# Antibody edits against a Microviridae nonstructural protein

Target, a nonstructural protein from unclassified Microviridae, possibly a single domain: MTRYILYLEFPREMYLDSPSKMRKMFLDFTEYVRLFFINRNFYSFSIDYVRELILVDVNSSRYDEANSLLDELEDSLSTTKFESFYSIF

Starting antibody Fv: VH: EVQLVESGGGLVQPGGSLRLSCAASGFTINDYRIHWVRQAPGKGLEWVASIRAEYGRTYYADSVKGRFTISADTSKNTAYLQMNSLRAEDTAVYYCARTNEEASMAYWGQGTLVTVSS VL: DIQMTQSPSSLSASVGDRVTITCRASQSILDLLAWYQQKPGKAPKLLIYSADDLQSGVPSRFSGSRSGTDFTLTISSLQPEDFATYYCQQNAGAPYTFGQGTKVEIK

Structure prediction before any mutation:
Amino acid sequence: MTRYILYLEFPREMYLDSPSKMRKMFLDFTEYVRLFFINRNFYSFSIDYVRELILVDVNSSRYDEANSLLDELEDSLSTTKFESFYSIF
Amino acid sequence: EVQLVESGGGLVQPGGSLRLSCAASGFTINDYRIHWVRQAPGKGLEWVASIRAEYGRTYYADSVKGRFTISADTSKNTAYLQMNSLRAEDTAVYYCARTNEEASMAYWGQGTLVTVSS
Amino acid sequence: DIQMTQSPSSLSASVGDRVTITCRASQSILDLLAWYQQKPGKAPKLLIYSADDLQSGVPSRFSGSRSGTDFTLTISSLQPEDFATYYCQQNAGAPYTFGQGTKVEIK
């Protein structure tokens, strides 16, 4: 089992200046990623709304498929407002 | 003050080439997405190309892919649109634009006219 | 590619009228939509971003709303300077498609 962690990371001053705007950015990000996965019939993910993380769990037999999907997601995210802030660990 | 100034437009024959410049001031071009958007006479707006220079990412509309190349020179704080194999349908005013933090095109130059005609 | 269908193509209105322009996305774009105003011979001007957020310096008579993939720009009381062409644009991803525009003219 491989776990990927998708999240947004903002400069501290952005959090201090507008915490509700940063929360909205996370909610928009999760909805974007959720729709991306669902439209590609991928459901092996969960959202931690407290820690503000998206968790993607992949068994070893589907590792290449998941990596290809995450590469496609990264290409898609690079065209969005999230491009400066998203991370995949 | 954020400012964008396009230059390099002009009259060119079909099959010719032209390079447009977008000189930026009041911000560092490397930190923001820059778009080229064109408007044919009497027509609507059409997105052409984008660059995110810090990350080395470029994007093109299908109508220009393979013919146009967007680039940036961060030392000159300038973006470029190299247009090759020009066609009559490329005739337009070309704008460059910078995004705000929500990725919307908040700052626009004045535009530069490109006319492709025999 | 995401198509943005704008309605109407043109409209005639008087000063003081409430004007509504709509834009529909061919698929979900969340709230990643902007509205622009353009006057003849001028560059477009950003009015609304993120579907309903007013750009700095834009009068409060302009507002945006979203219902699913349907987006609306409203001018609550049309002023003489508001006669222009209005465009929606999605920024959910490249290609960053514009609607075909709505020309607002004097009745």

The site centers on target Ser78 and Thr79, at the end of a helix, and the following loop, which carries Lys81, Glu83 and Ser84. Beside them, a helical face of the target presents Lys24, Asp28, Glu31, Tyr32 and Leu35. Numbering is sequential along each chain.

All structures and binding outcomes here are computed, not measured. Each step edits the best design so far, and only improvements are carried forward.

## Step 1: heavy-chain p.Arg52Tyr

The predicted interface with heavy-chain p.Arg52Tyr is far worse than that of the starting design. The arginine packs against target Glu83, forms a salt bridge with it and hydrogen-bonds to target Ser84. Tyrosine cannot pair charges, and its ring may fit poorly here, although the variant cannot be placed reliably.

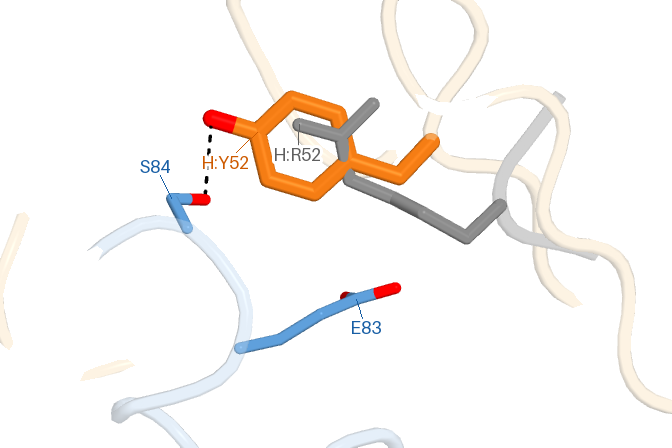
Heavy-chain p.Arg52Tyr, with the old side chain in gray, the new in orange, and target Glu83 and Ser84 in blue. The close-ups each come from a single predicted structure, whose polar contacts are dashed; the text follows the consensus of the predictions, so the two can differ.

## Step 2: heavy-chain p.Arg33Tyr and light-chain p.Tyr96Ala

Following heavy-chain p.Arg33Tyr and light-chain p.Tyr96Ala, predicted binding is greatly reduced. Heavy-chain Arg33 pairs with target Glu83 and hydrogen-bonds to the target backbone at Ser78, while light-chain Tyr96 bonds to it at Thr79. The edits remove the groups making these bonds, and no convincing pose emerges. Either loss could be responsible.

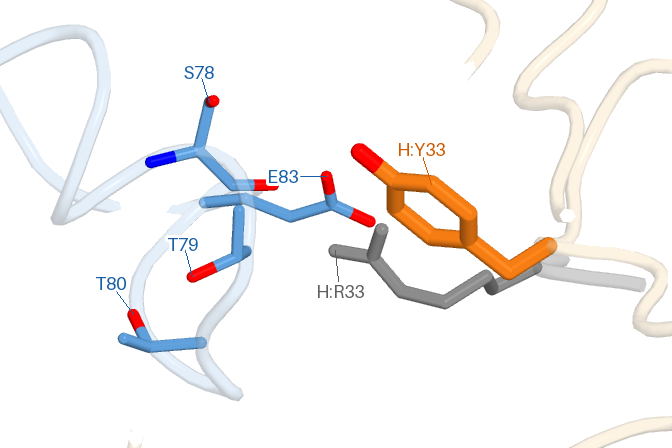
Heavy-chain p.Arg33Tyr, overlaid on the earlier pose, with target Ser78, Thr79, Thr80 and Glu83.

## Step 3: light-chain p.Ala92Gln and p.Gly93Asp

Introducing light-chain p.Ala92Gln and p.Gly93Asp is expected to lower binding sharply. Both original residues graze target Thr79, and the alanine also brushes target Tyr32 and Thr80. Larger polar groups may be hard to bury here, or the loop may need glycine's flexibility. With the variant's placement uncertain, the contacts cannot decide.

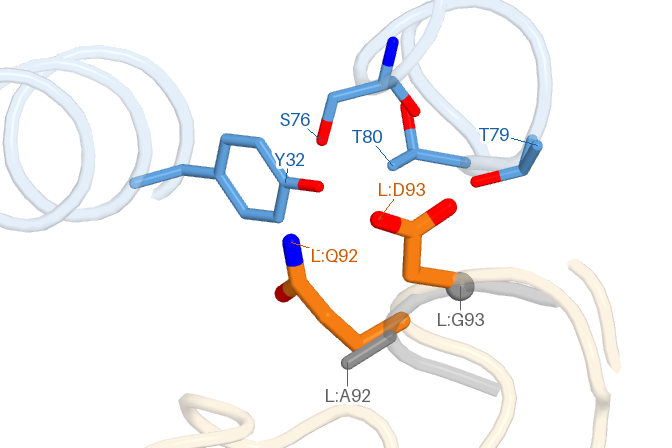
Light-chain p.Ala92Gln and p.Gly93Asp, overlaid on the earlier pose, with target Tyr32, Ser76, Thr79 and Thr80.

## Step 4: heavy-chain p.Arg52Val and light-chain p.Asp31Ser

On this prediction, heavy-chain p.Arg52Val with light-chain p.Asp31Ser would make binding much weaker. Two salt bridges are removed together, from the arginine to target Glu83 and from the aspartate to target Lys24. Relieving the aspartate's repulsion with target Asp28 apparently does not compensate, and the variant lacks a reliable pose.

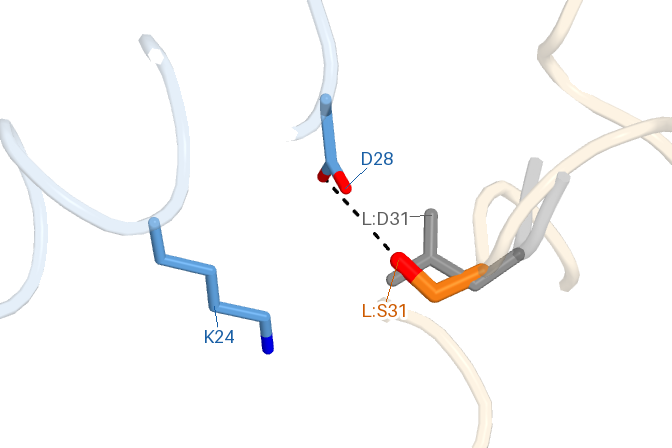
Light-chain p.Asp31Ser with target Lys24 and Asp28.

## Step 5: heavy-chain p.Tyr55Gln and light-chain p.Leu30Phe

Evaluated together, heavy-chain p.Tyr55Gln and light-chain p.Leu30Phe badly hurt modelled binding. The tyrosine rests on target Glu83 and Ser84, and the leucine on target Glu31, Tyr32 and Leu35. Glutamine offers less packing surface and phenylalanine may crowd the helix, but there is no trustworthy structure to test either explanation.

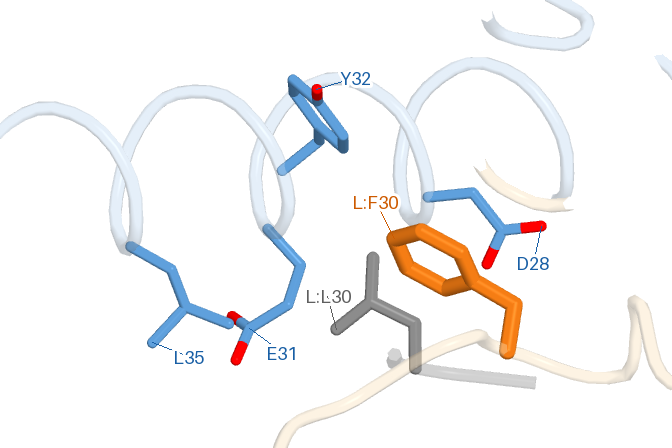
Light-chain p.Leu30Phe with target Asp28, Glu31, Tyr32 and Leu35.

## Step 6: heavy-chain p.Tyr59Ser and light-chain p.Leu30Tyr

With heavy-chain p.Tyr59Ser and light-chain p.Leu30Tyr, the antibody is predicted to grip the target far less well. Heavy-chain Tyr59 hydrogen-bonds to target Ser78 and lies against Thr79, probably beyond serine's reach. The light-chain edit again swaps leucine for a bulky ring. The variant has no clear placement, and the two effects cannot be separated.

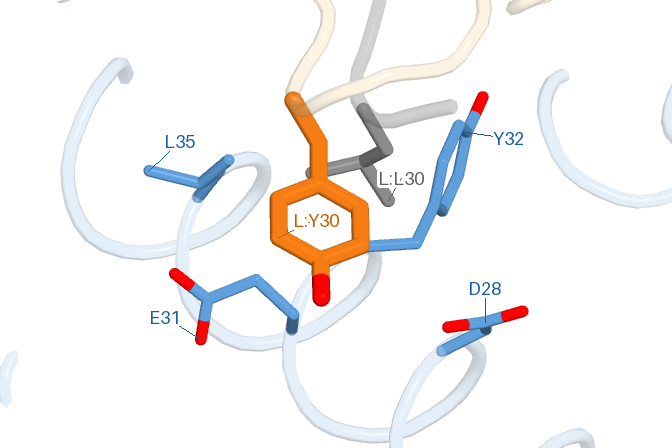
Light-chain p.Leu30Tyr with target Asp28, Glu31, Tyr32 and Leu35.

## Step 7: heavy-chain p.Arg57Lys

The computed interface with heavy-chain p.Arg57Lys is about equal to that of the best design so far. Arginine leans on target Ser78, whereas lysine makes no consistent contact, so that packing seems to contribute little. The starting design is retained.

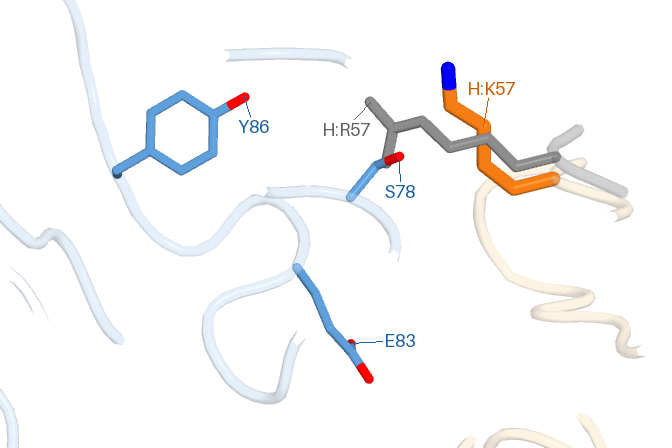
Heavy-chain p.Arg57Lys with target Ser78, Glu83 and Tyr86.

## Step 8: heavy-chain p.Tyr59Glu and light-chain p.Leu32Phe

Following heavy-chain p.Tyr59Glu and light-chain p.Leu32Phe, predicted binding is enhanced, and both edits are carried forward. Where leucine touches only target Lys81, phenylalanine also reaches target Asp28, Tyr32 and Phe82, spanning helix and loop. Heavy-chain Glu59 stays against target Thr79 but gives up the hydrogen bonds to Ser78.

Elsewhere, heavy-chain Arg57 gains a salt bridge to target Asp75, and heavy-chain Tyr55 loses its packing with target Glu83. The new ring's broader contact is a plausible source of the gain, but neither edit is tested alone.

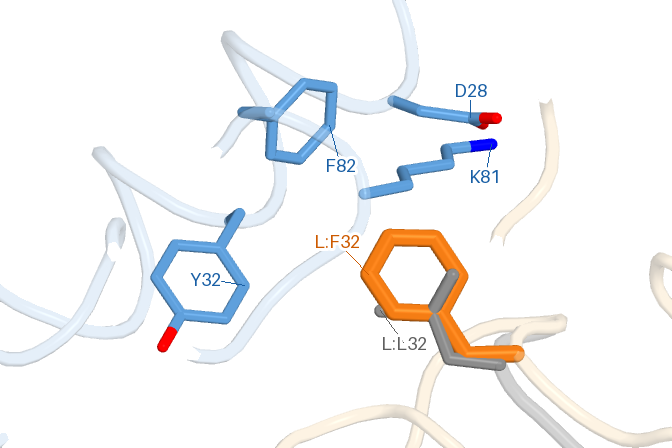
Light-chain p.Leu32Phe with target Asp28, Tyr32, Lys81 and Phe82.

## Step 9: heavy-chain p.Arg57His

Introducing heavy-chain p.Arg57His is expected to lower binding severely. The arginine now pairs with target Asp75 as well as touching Ser78. Histidine, shorter and mostly uncharged, probably cannot sustain that salt bridge, and no dependable pose is found.

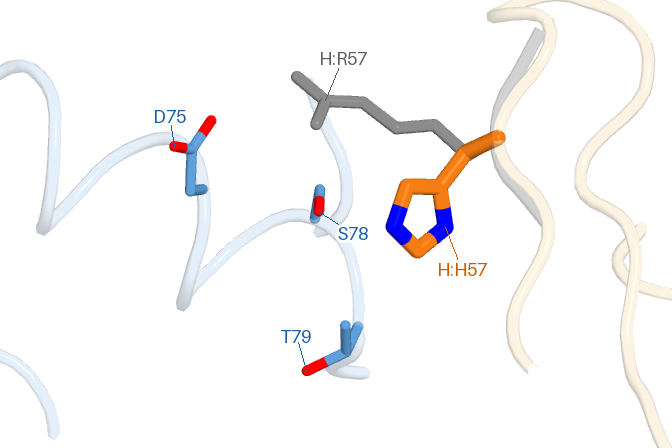
Heavy-chain p.Arg57His, overlaid on the earlier pose, with target Asp75, Ser78 and Thr79.

## Step 10: light-chain p.Ser50Gln

On this prediction, light-chain p.Ser50Gln would make little difference to binding. Serine only skims target Lys81, while the longer glutamine hydrogen-bonds to target Asp28 and Lys81. These bonds may simply replace ones made with water. The edit is not kept.

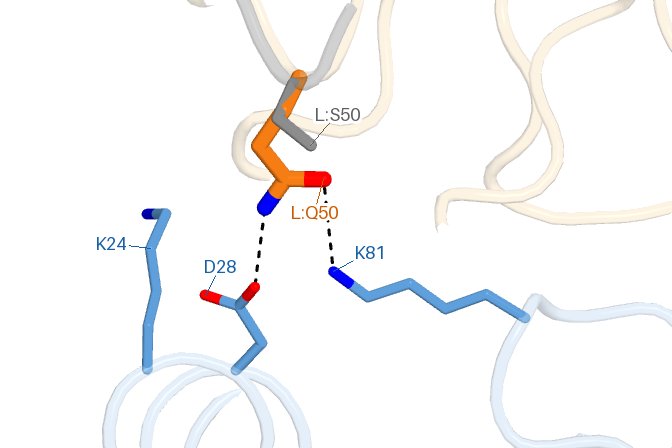
Light-chain p.Ser50Gln with target Lys24, Asp28 and Lys81.

## Step 11: light-chain p.Phe32Asp

Evaluated alone, light-chain p.Phe32Asp hurts modelled binding. Aspartate forms a salt bridge with target Lys81 but forfeits the ring's contacts with target Asp28, Tyr32 and Phe82. The antibody shifts and, despite some new contacts, loses the salt bridges from heavy-chain Glu102 to target Lys81 and from heavy-chain Arg57 to target Asp75. Broad packing appears to matter more here than charge pairing.

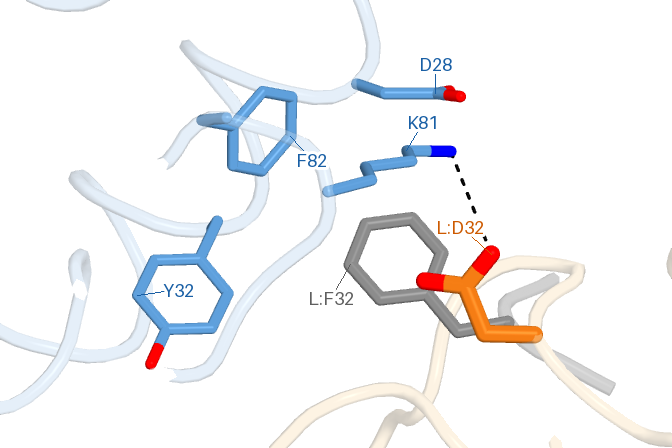
Light-chain p.Phe32Asp with target Asp28, Tyr32, Lys81 and Phe82.

## Step 12: heavy-chain p.Arg57Ala and p.Glu101Val

With heavy-chain p.Arg57Ala and p.Glu101Val, the predicted grip is much poorer. Alanine cannot replace the arginine's salt bridge to target Asp75. The glutamate makes only glancing contact with target Met14, Leu16, Met25 and Lys81, and the uncertain pose leaves valine's effect unknown. Step 9 suggests that losing the arginine could be enough.

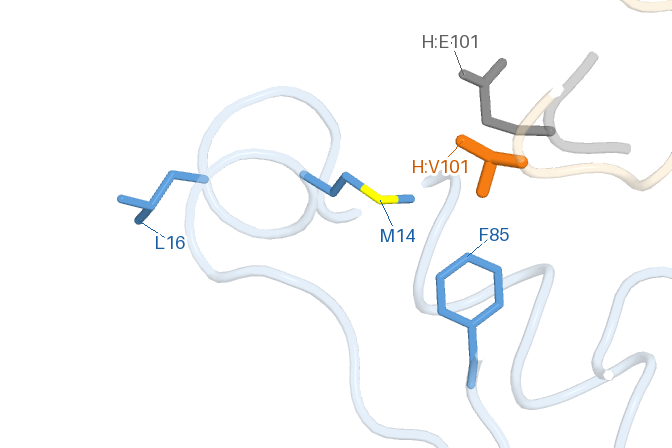
Heavy-chain p.Glu101Val with target Met14, Leu16 and Phe85.

## Step 13: heavy-chain p.Arg52Tyr and light-chain p.Leu30Phe

The predicted interface with heavy-chain p.Arg52Tyr and light-chain p.Leu30Phe is far worse than that of the best design so far. The antibody binds in a different orientation in the model. Heavy-chain Tyr52 meets target Leu16 instead of Glu83, and light-chain Phe30 lies against target Phe10, Met25, Lys81 and Phe85. These contacts probably reflect disruption of the original fit.

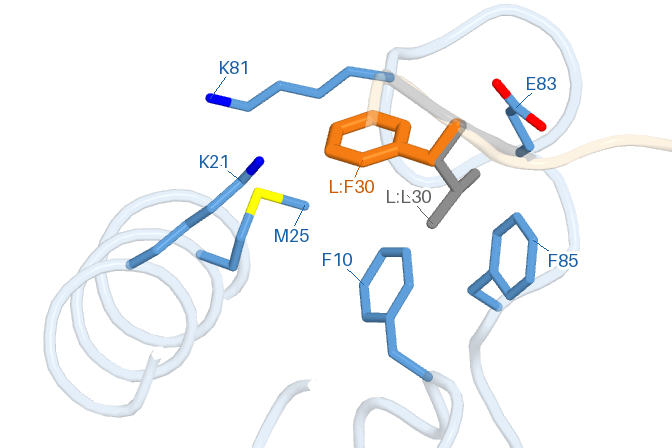
Light-chain p.Leu30Phe, with the old binder overlaid on the new pose, among target residues including Phe10, Met25, Lys81 and Phe85.

## Step 14: light-chain p.Ala92Tyr

Following light-chain p.Ala92Tyr, computed binding improves, and the edit is carried forward. Alanine scarcely reaches target Tyr32, whereas tyrosine packs against it. Heavy-chain Glu101 also gains contact with target Tyr15. The ring likely fills unused space, so size alone at this position is an unlikely explanation for step 3.

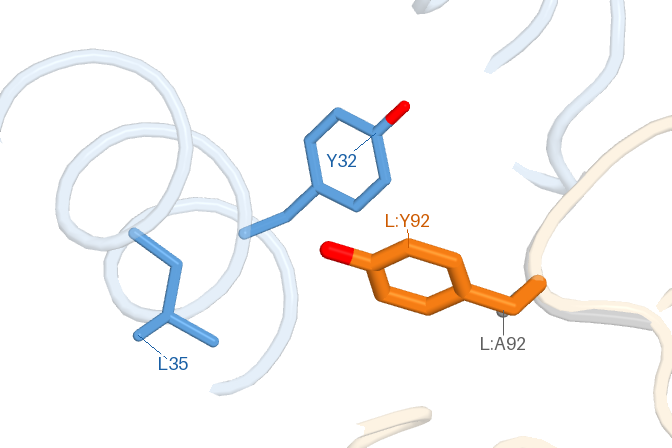
Light-chain p.Ala92Tyr with target Tyr32 and Leu35.

## Step 15: heavy-chain p.Tyr55Leu

Introducing heavy-chain p.Tyr55Leu is expected to leave binding about the same. Its packing moves from target Ser84 to Glu83. Light-chain Tyr92 picks up target Leu35, while heavy-chain Glu101 loses target Tyr15. The exchanges appear to balance, and the edit is not adopted at this step.

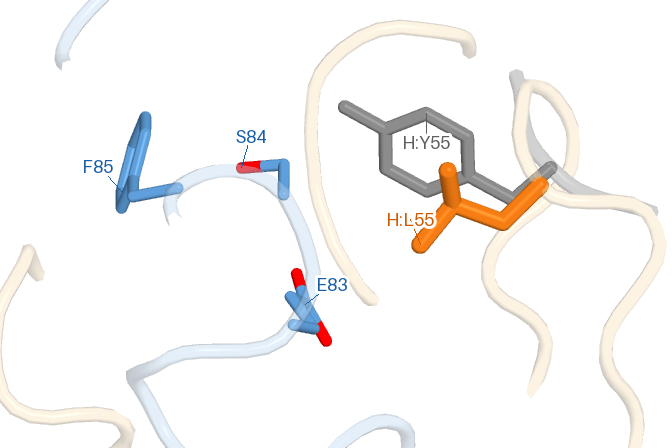
Heavy-chain p.Tyr55Leu with target Glu83, Ser84 and Phe85.

## Step 16: heavy-chain p.Arg52Asn and p.Tyr55Leu

On this prediction, heavy-chain p.Arg52Asn with p.Tyr55Leu would make binding stronger, and both are kept. The two new residues pack against target Glu83, with asparagine supplying a hydrogen bond in place of the salt bridge. Heavy-chain Arg57 trades a hydrogen bond to target Ser78 for a salt bridge and backbone hydrogen bond with target Glu83, against which heavy-chain Arg33 now also packs.

Since leucine alone is neutral, asparagine seems to make the difference, at least alongside leucine. Unlike tyrosine or valine, it is both compact and polar, so it may hold target Glu83 while making room for heavy-chain Arg57.

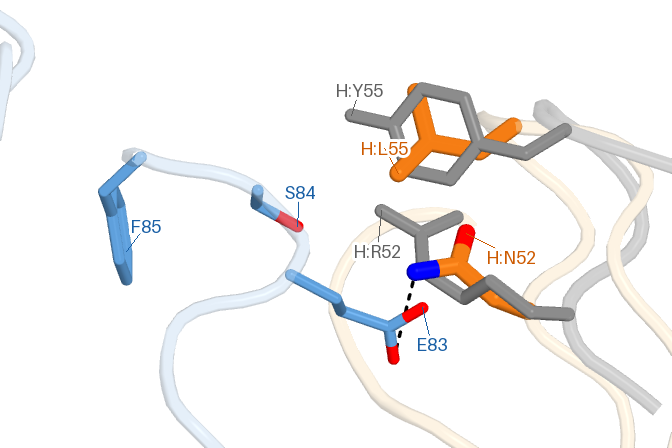
Heavy-chain p.Arg52Asn and p.Tyr55Leu with target Glu83, Ser84 and Phe85.

## Step 17: heavy-chain p.Arg57Asn

Evaluated in this setting, heavy-chain p.Arg57Asn hurts predicted binding and is discarded. Arginine pairs with target Glu83, hydrogen-bonds to its backbone and to target Tyr86, and rests on target Ser78. Asparagine hardly reaches the target, and heavy-chain Arg33 loses its packing against target Glu83. Length and positive charge probably matter, consistent with the earlier tolerance of lysine.

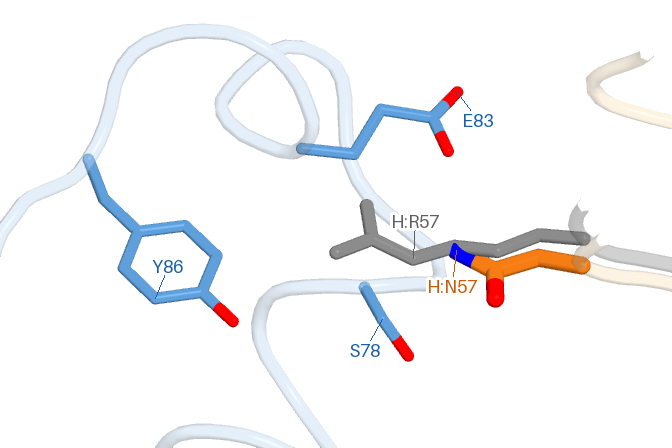
Heavy-chain p.Arg57Asn with target Ser78, Glu83 and Tyr86.

## Final design

The best design overall comes from step 16 and is predicted to bind far better than the start. It carries heavy-chain p.Arg52Asn, p.Tyr55Leu and p.Tyr59Glu, and light-chain p.Leu32Phe and p.Ala92Tyr.

Final sequence: VH: EVQLVESGGGLVQPGGSLRLSCAASGFTINDYRIHWVRQAPGKGLEWVASINAELGRTEYADSVKGRFTISADTSKNTAYLQMNSLRAEDTAVYYCARTNEEASMAYWGQGTLVTVSS VL: DIQMTQSPSSLSASVGDRVTITCRASQSILDFLAWYQQKPGKAPKLLIYSADDLQSGVPSRFSGSRSGTDFTLTISSLQPEDFATYYCQQNYGAPYTFGQGTKVEIK

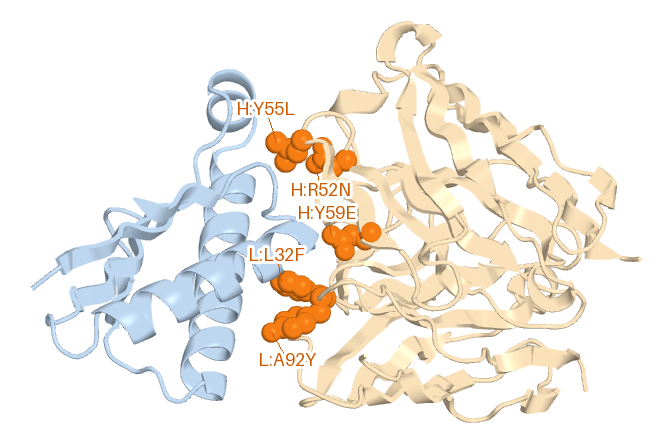
The final complex, with the target in pale blue, the antibody in pale orange and the side chains that differ from the start as orange spheres.

## What the target wants from a binder

Around target Glu83, the predictions favor long, positive side chains at heavy-chain positions 33 and 57, with compact, polar heavy-chain Asn52 and packing from heavy-chain Leu55. Around target Tyr32, they favor aromatic rings at light-chain positions 32 and 92, alongside light-chain Leu30. The favored design also pairs heavy-chain Glu102 with target Lys81 and holds the target backbone at Ser78 and Thr79 through heavy-chain Arg33 and light-chain Tyr96.

The predictions disfavor tyrosine at heavy-chain position 52, shorter neutral residues at heavy-chain position 57 and aspartate at light-chain position 32. Aromatic rings at light-chain position 30 also look unfavorable, although they are tested only alongside other edits. Extra hydrogen bonds from light-chain position 50 bring no predicted gain.